# Mutating a minibinder against phosphoglycerate mutase

The target is phosphoglycerate mutase from Nocardioidaceae.

Target sequence: MTTTRRIVIIRHAKAEPYGPTDVERVLADRGRVEGRMLGEWLAAEGITPDAAWVSYAARTRETWEVVAAGAGWTLEPVYDGALYGTDEDGVLDLLQGAADDVSTAVVVGHNPTMGMLVQLLDDGEGEATGSVALGSFPTSTAAVFEYDGDWADLSATSARLRAFHVARD

Starting binder: MDFSHLSAELAEFLEDNPEIYEQFKEYRQARLEKRLYLRNGGDVEDFDIEFEDMPFSAEDYQIIDRLEDAMEDAEEEQ

Predicted complex (target, then binder):
């Protein structure tokens, strides 16, 4: 039996260059606009998550808030401090632990981890696979994967990159 | 690449580790090449780079995060 799932990888929106500490840097006004636009795009794509993990940094929490507002999502995410400092293998481990009934998972995090995670997951067969080879993963960007299988079996090169969207005003 | 707008903390780290971002780009490319090779049916024994041994800690990733933020900021100001 095969269950088709979605994985949405989001790098936080544009942040202020400074804050009291790095973890406390908030979104710039431009970032709040672009994050809402990203949410609107995700809704237009028919994406509604039933699980989300968001780094506890101010900029990633605010990104979730504006994306969710733009998309009309009411889901309460898990705010996770480990996502502030983990690498792409740590995020893969997190996704592998998702509950069996999760069909659409969102992760909101930081580079280089988000860009490296997109590179790690990509099977090379999706419409947007060309975006992986271009390098960096911009702010207010979502990579949308489809994956056929159980979360526990999610592995490198096992997901299909269907869309790669950079939200800009 | 112009990093003149960096915080004093980040500038100090770069003074101690000036090659970190170039080393990270090489690491990223090597990981991509290995994954493409294996995905296309390549044998792991044919690929002779051991990128898992590269010395990028979680702290290194946090520094690279700040550098990529700063680079995006600098590009948009030009």
């Amino acid at each position: 039996m095969t269950t088709t799932r979605r994985i949405v990888i989001i790098r936080h929106a544009k942040a202020e260059p400074y804050g009291p500490t790095d973890v406390e840097r908030v979104l710039a006004d431009r970032g709040r606009v672009e994050g809402r636009m990203l949410g609107e795009w995700l809704a237009a794509e028919g994406i509604t998550p039933d699980a989300a993990w968001v780094s506890y940094a101010a900029r990633t929490r605010e990104t979730w808030e504006v994306v969710a507002a733009g998309a009309g999502w009411t889901l309460e995410p898990v705010y996770d401090g480990a996502l502030y400092g983990t690498d792409e293998d740590g995020v893969l481990d997190l996704l592998q632990g998702a509950a069996d009934d999760v069909s659409t998972a969102v992760v909101v995090g930081h580079n280089p981890t988000m860009g490296m995670l997109v590179q790690l997951l990509d099977d090379g067969e999706g419409e947007a696979t060309g975006s992986v080879a271009l390098g960096s993963f911009p702010t207010s960007t979502a990579a949308v994967f489809e994956y056929d299988g159980d979360w526990a079996d999610l592995s490198a090169t096992s997901a299909r990159l269907r869309a790669f969207h950079v939200a800009r005003d | 690449m112009d990093f003149s707008h960096l915080s004093a903390e980040l500038a100090e780290f770069l003074e101690d580790n000036p090659e970190i971002y170039e080393q990270f780009k090489e690491y990223r490319q090597a990981r991509l090449e290995k994954r493409l090779y294996l995905r296309n049916g390549g044998d792991v024994e044919d690929f002779d780079i051991e990128f898992e041994d590269m010395p990028f800690s979680a702290e290194d990733y946090q520094i690279i995060d700040r550098l990529e933020d700063a680079m995006e900021d600098a590009e948009e100001e030009q």

All structures and outcomes here are computed predictions, not measurements, and real binding may differ.

## Binder helix 2

How should the Arg28Met, Arg39Lys design rank against the starting binder?

Prediction: Far below it. Met28 still rests on target Met116, but Lys39 loses arginine's salt bridge to target Asp122 and its hydrogen bonds to the nearby backbone. Neither mutation can be blamed alone.

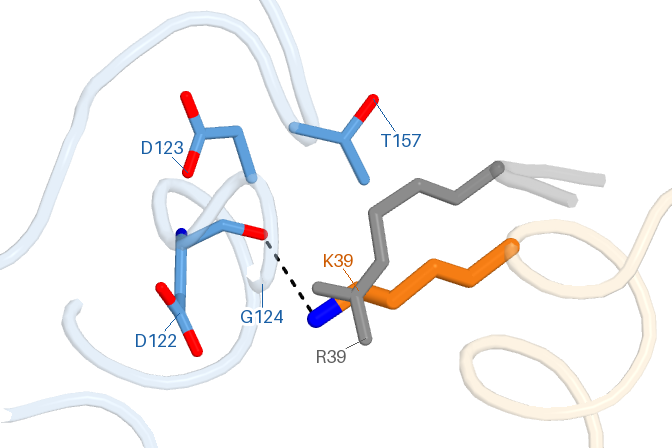
Arg39Lys beside target Asp122, Asp123 and Thr157, with the old side chain gray, the new orange and target residues blue. Each close-up shows one of several predicted models, with close polar atoms joined by dashes; some don't hold up in repeat predictions, and the text doesn't count them.

How do Arg35Ile and Gln62Ile rate as changes to binding?

Prediction: Beneficial, most likely. Ile35 keeps contact with target Leu120 and trades Ala156 and Thr157 for Gln119, while Ile62, on helix 4, stays against target Tyr84. Nonpolar side chains may suit these surfaces. Both mutations carry forward.

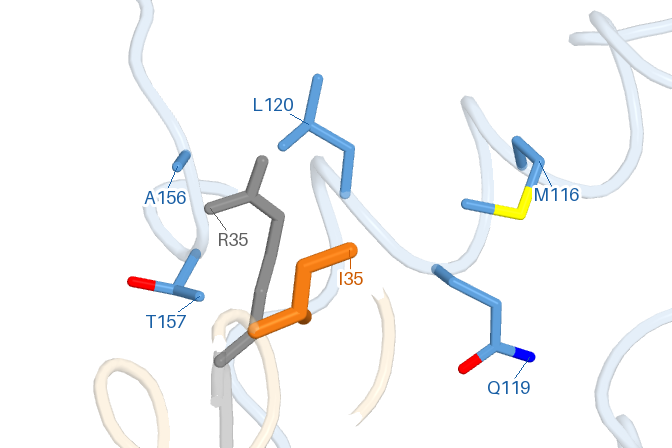
Arg35Ile near target Gln119, Leu120, Ala156 and Thr157.

## Binder helix 4 and its surroundings

Would Ile64Val with Glu68Gln be preferred over the best design so far?

Prediction: No, it should bind less well. The smaller Val64 still reaches target Pro112, but Gln68 loses glutamate's hydrogen bond to target Asn111, which may contribute.

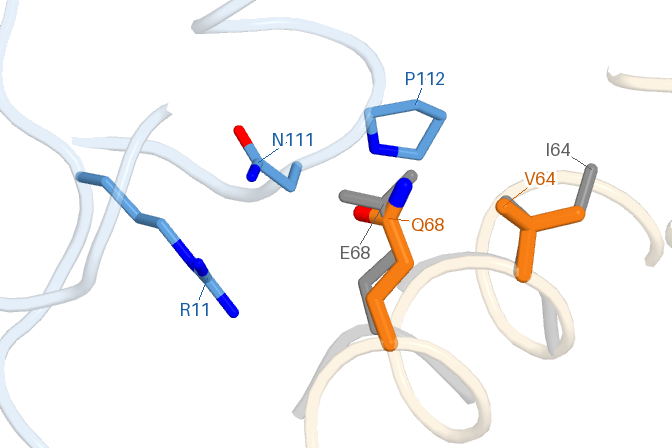
Ile64Val and Glu68Gln near target Arg11, Asn111 and Pro112.

Where does a design with Ser57Leu, Glu68Asp and Asp69Asn rank?

Prediction: Far below the best design so far, with no reliable placement on the target. Previously, Ser57 made no lasting contact, Glu68 bonded to target Asn111, and Asp69 paired with target Arg11 and Arg25. Shortening one acid while neutralizing its neighbour may weaken this polar patch.

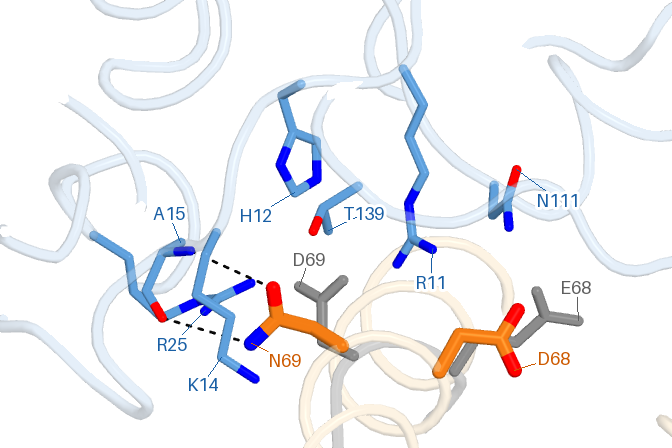
Glu68Asp and Asp69Asn with target Arg11, Arg25 and Asn111.

What do Phe24Ala, Arg39Asn and Tyr61Trp do for binding?

Prediction: They most likely harm it. The binder shifts, positions 24 and 61 both leave target Pro112, and Asn39 loses arginine's bonds to the target backbone. Any of these losses could matter.

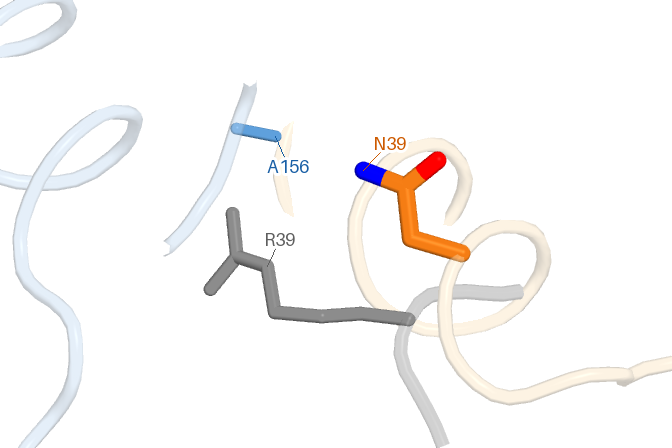
Arg39Asn near target Ala156, with the old binder laid onto the new pose.

Is a design with Ser4Arg and Leu32Phe preferable to the best so far?

Prediction: No; neither is expected to bind better. Arg4 only grazes target Tyr18, as serine does, and Phe32 takes over leucine's contact with target Gln119, suggesting room for a larger side chain.

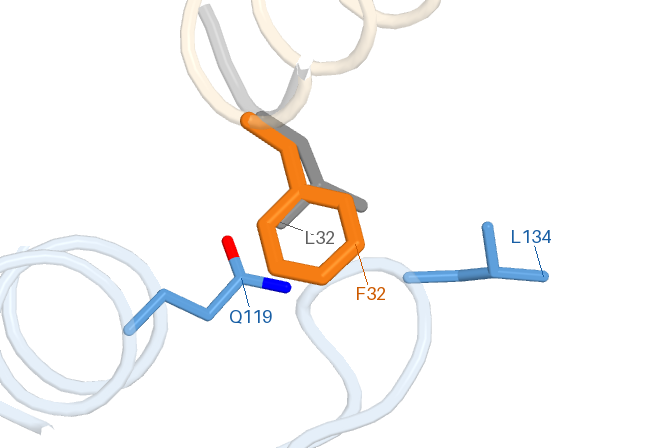
Leu32Phe beside target Gln119 and Leu134.

How should Asp69Phe with Glu72Lys rank against the best design so far?

Prediction: Far below it, and no dependable binding mode emerges. The original acids form salt bridges with target Arg11, Arg25 and Arg168, and Glu72 also hydrogen-bonds to target Thr139. Removing one negative charge and reversing another probably suits this basic surface poorly.

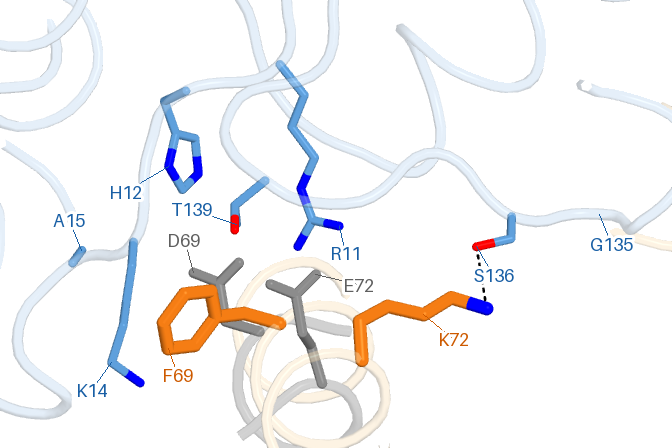
Asp69Phe and Glu72Lys with target Arg11, Lys14 and Thr139.

How do Ser7Tyr and Asp69Ser rate?

Prediction: Neutral, most likely, so neither is kept. Ser69 replaces salt bridges to target Arg11 and Arg25 with a hydrogen bond to Arg11, while Tyr7 settles against target Pro17 and Tyr18. The gain may offset the loss.

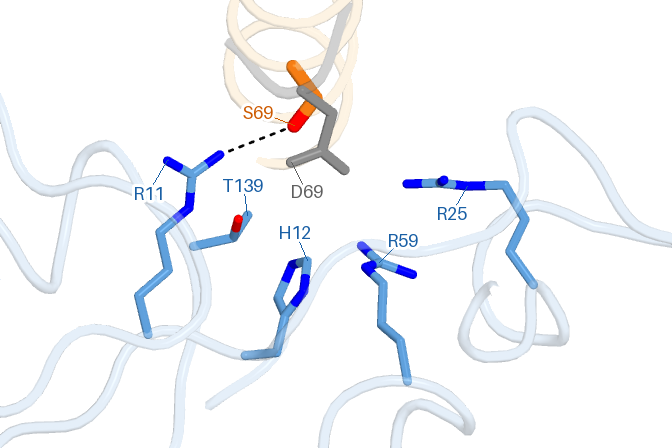
Asp69Ser near target Arg11, Arg25 and Arg59.

## Around target Glu88 and Pro112

Would Phe24Leu with Tyr61Arg be preferred for engaging the target?

Prediction: No, the best design so far should bind better. Leu24 hardly reaches target Pro112. Arg61 keeps that contact and bonds to the backbone of target Gly85 and Thr86, but binder Asp69 loses its salt bridges. The original rings may seat the binder better.

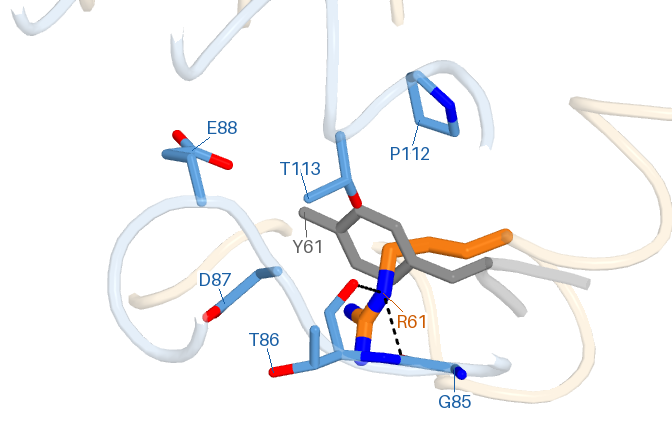
Tyr61Arg beside target Gly85, Thr86, Asp87 and Pro112.

Where does the Arg31Glu, Asp65His design rank?

Prediction: Below the best design so far. Arg31 pairs with target Glu88 and Asp89, whereas Glu31 puts a probably repulsive negative charge beside Glu88. His65 gives up a salt bridge to target Arg59 but hydrogen-bonds to target Thr113 and the Tyr84 backbone.

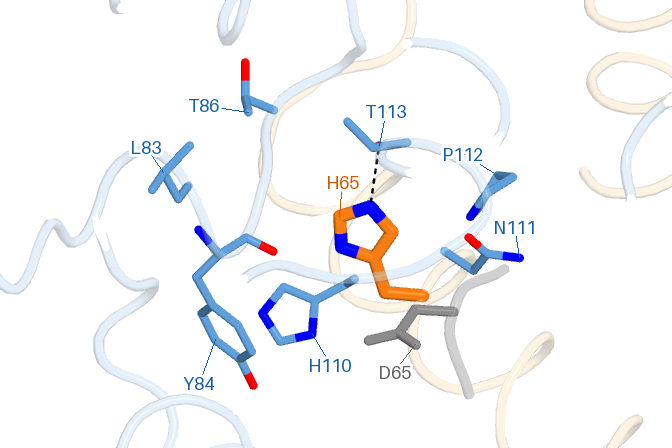
Asp65His among target Tyr84, His110, Asn111 and Thr113.

How do Arg39Asn and Tyr61Lys affect binding?

Prediction: Very harmful, most likely. Asn39 makes no lasting contact, the binder shifts, and its Arg31 loses the salt bridge to target Glu88. Lys61 still touches target Asp87 and Pro112, though perhaps less snugly than a ring.

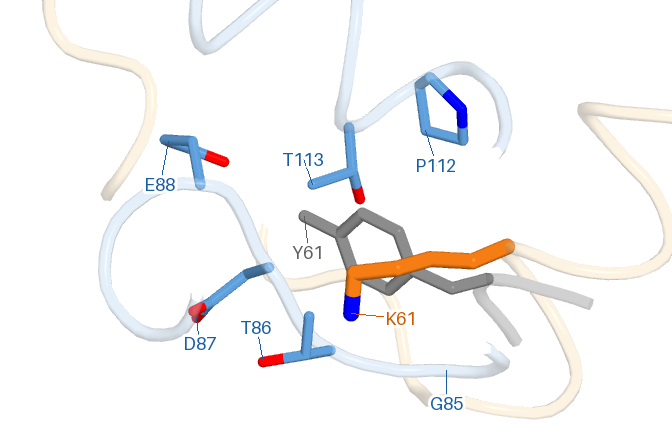
Tyr61Lys near target Thr86, Asp87 and Pro112.

Would Ile49Ala, Met54Pro and Asp65Ser together be preferred over the best design so far?

Prediction: Yes, this design should bind better. Ser65 exchanges aspartate's links to target Arg59 and His110 for a hydrogen bond to the target's Asn111 backbone. Ala49 makes no steady contact and Pro54 only brushes target Asp87, but binder Leu38 now meets target Ala156 and Thr157. No single mutation can take the credit, and all three carry forward.

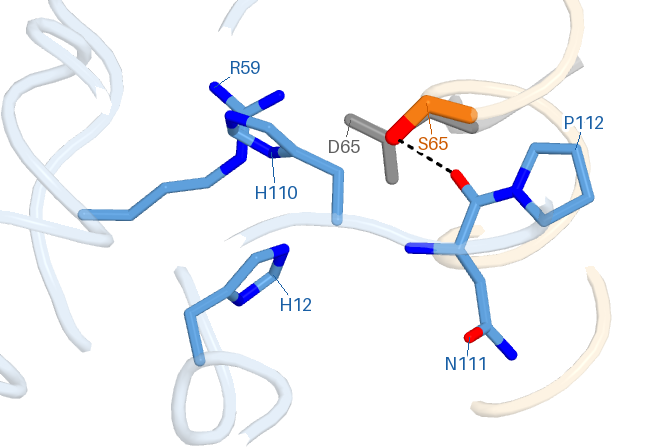
Asp65Ser beside target Arg59, His110 and Asn111.

How should Tyr27Phe with Arg31Asn rank?

Prediction: Far below the best design so far, with no trustworthy docking position. Tyr27 has only a marginal contact with target Glu88 to lose, so removing Arg31's salt bridges to target Glu88 and Asp89 seems the likelier cause.

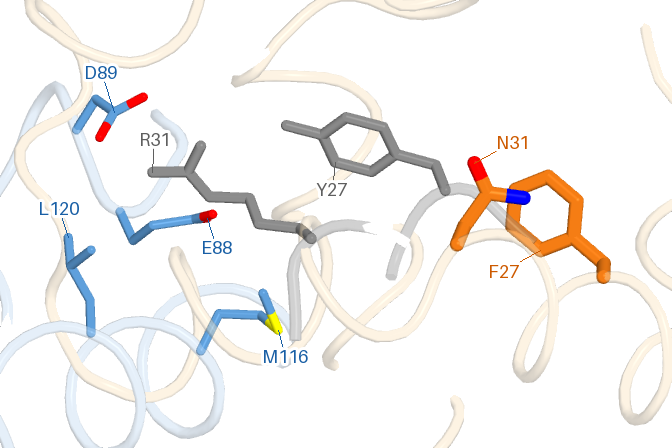
Tyr27Phe and Arg31Asn near target Glu88, Asp89 and Met116, with the variant laid onto the earlier design's pose.

## The flanks of the interface

How do Leu32Val and Phe51Lys rate?

Prediction: Neutral, most likely, and they are not kept. Val32 stays against target Met116 and Gln119 and adds Leu134, while Lys51 reaches target Asp89. These extra contacts bring no evident advantage.

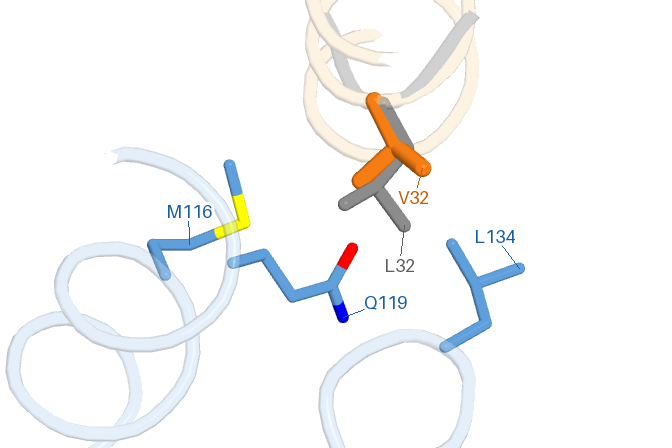
Leu32Val beside target Met116, Gln119 and Leu134.

Is a design with Leu6Glu, Arg39Ala and Glu68Asp preferable?

Prediction: No, the best design so far should bind far better. Glu6 remains peripheral, and Asp68 keeps the bond to target Asn111 while gaining a salt bridge to target Arg11. Ala39 cannot make arginine's bonds to the backbone of target Gln119 and Asp122, a plausible source of the drop.

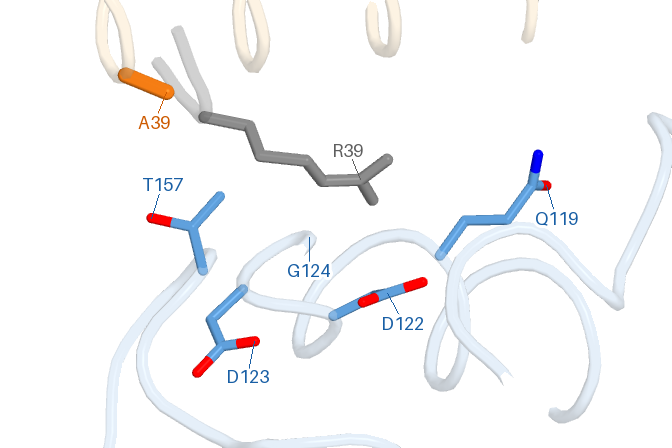
Arg39Ala near target Gln119, Asp122 and Thr157.

Where does Arg28Gln with Ile62Glu rank?

Prediction: About level with the best design so far, which stays. Gln28 still lies against target Met116 and Glu62 against target Tyr84, so position 62 apparently need not be nonpolar.

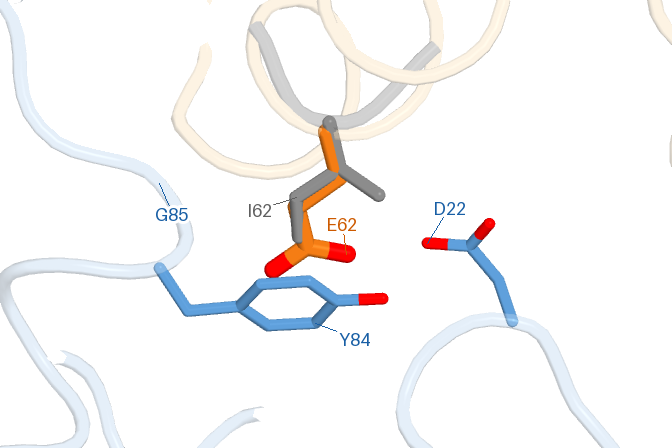
Ile62Glu near target Asp22, Tyr84 and Gly85.

How do Arg39Lys, Asp60Gln and Glu76Asp rate?

Prediction: Neutral, most likely, so none carries forward. Lys39 loses the backbone bonds but forms a salt bridge with target Asp122, unlike in the earlier design with Arg28Met. Gln60 makes no lasting contact, and Asp76 keeps target Arg30 while swapping Arg168 for Lys14. Preserving these charge pairings may be enough.

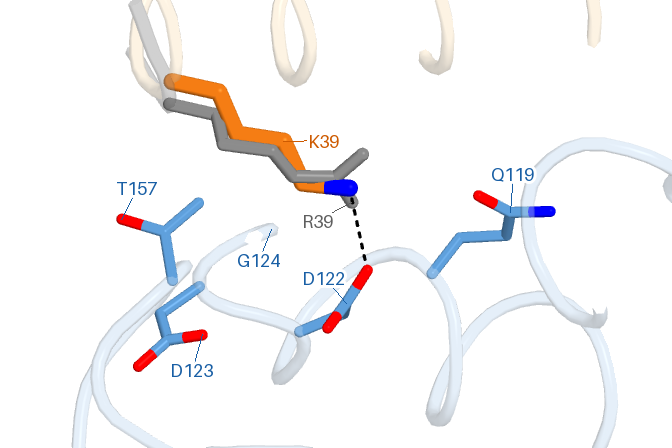
Arg39Lys beside target Gln119, Asp122 and Thr157.

## The whole interface

The best design overall carries Arg35Ile, Ile49Ala, Met54Pro, Gln62Ile and Asp65Ser. It is predicted to bind far better than the start, with a confidently modelled interface.

Final binder: MDFSHLSAELAEFLEDNPEIYEQFKEYRQARLEKILYLRNGGDVEDFDAEFEDPPFSAEDYIIISRLEDAMEDAEEEQ

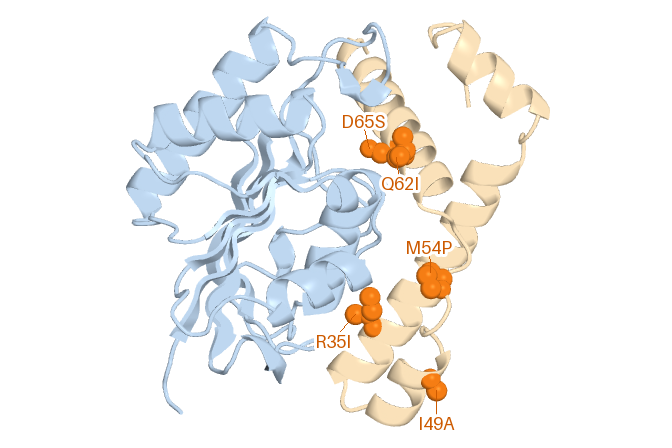
The final complex, target pale blue and binder pale orange, with side chains that differ from the start as orange spheres.

Because every design combines mutations, lessons about single positions are inferences. On binder helix 2, the predictions favor arginine at 31, facing target Glu88 and Asp89, and a long, positive side chain at 39, reaching target Asp122. Between them, Ile35 covers target Gln119 and Leu120. Around target Pro112, they favor keeping binder Phe24, Tyr61 and Ile64.

On helix 4, they favor a small polar serine at 65 and glutamate at 68, both bonding to target Asn111. Acids at 69, 72, 73 and 76 then meet the target's arginines and Lys14, although serine at 69 is tolerated alongside Ser7Tyr. Binder positions 28, 32 and 62 also accept some variety.

The predictions disfavor removing or reversing the charge at 31, placing short neutral residues at 39, replacing the rings at 24 and 61, and stripping negative charge from 69 and 72 together.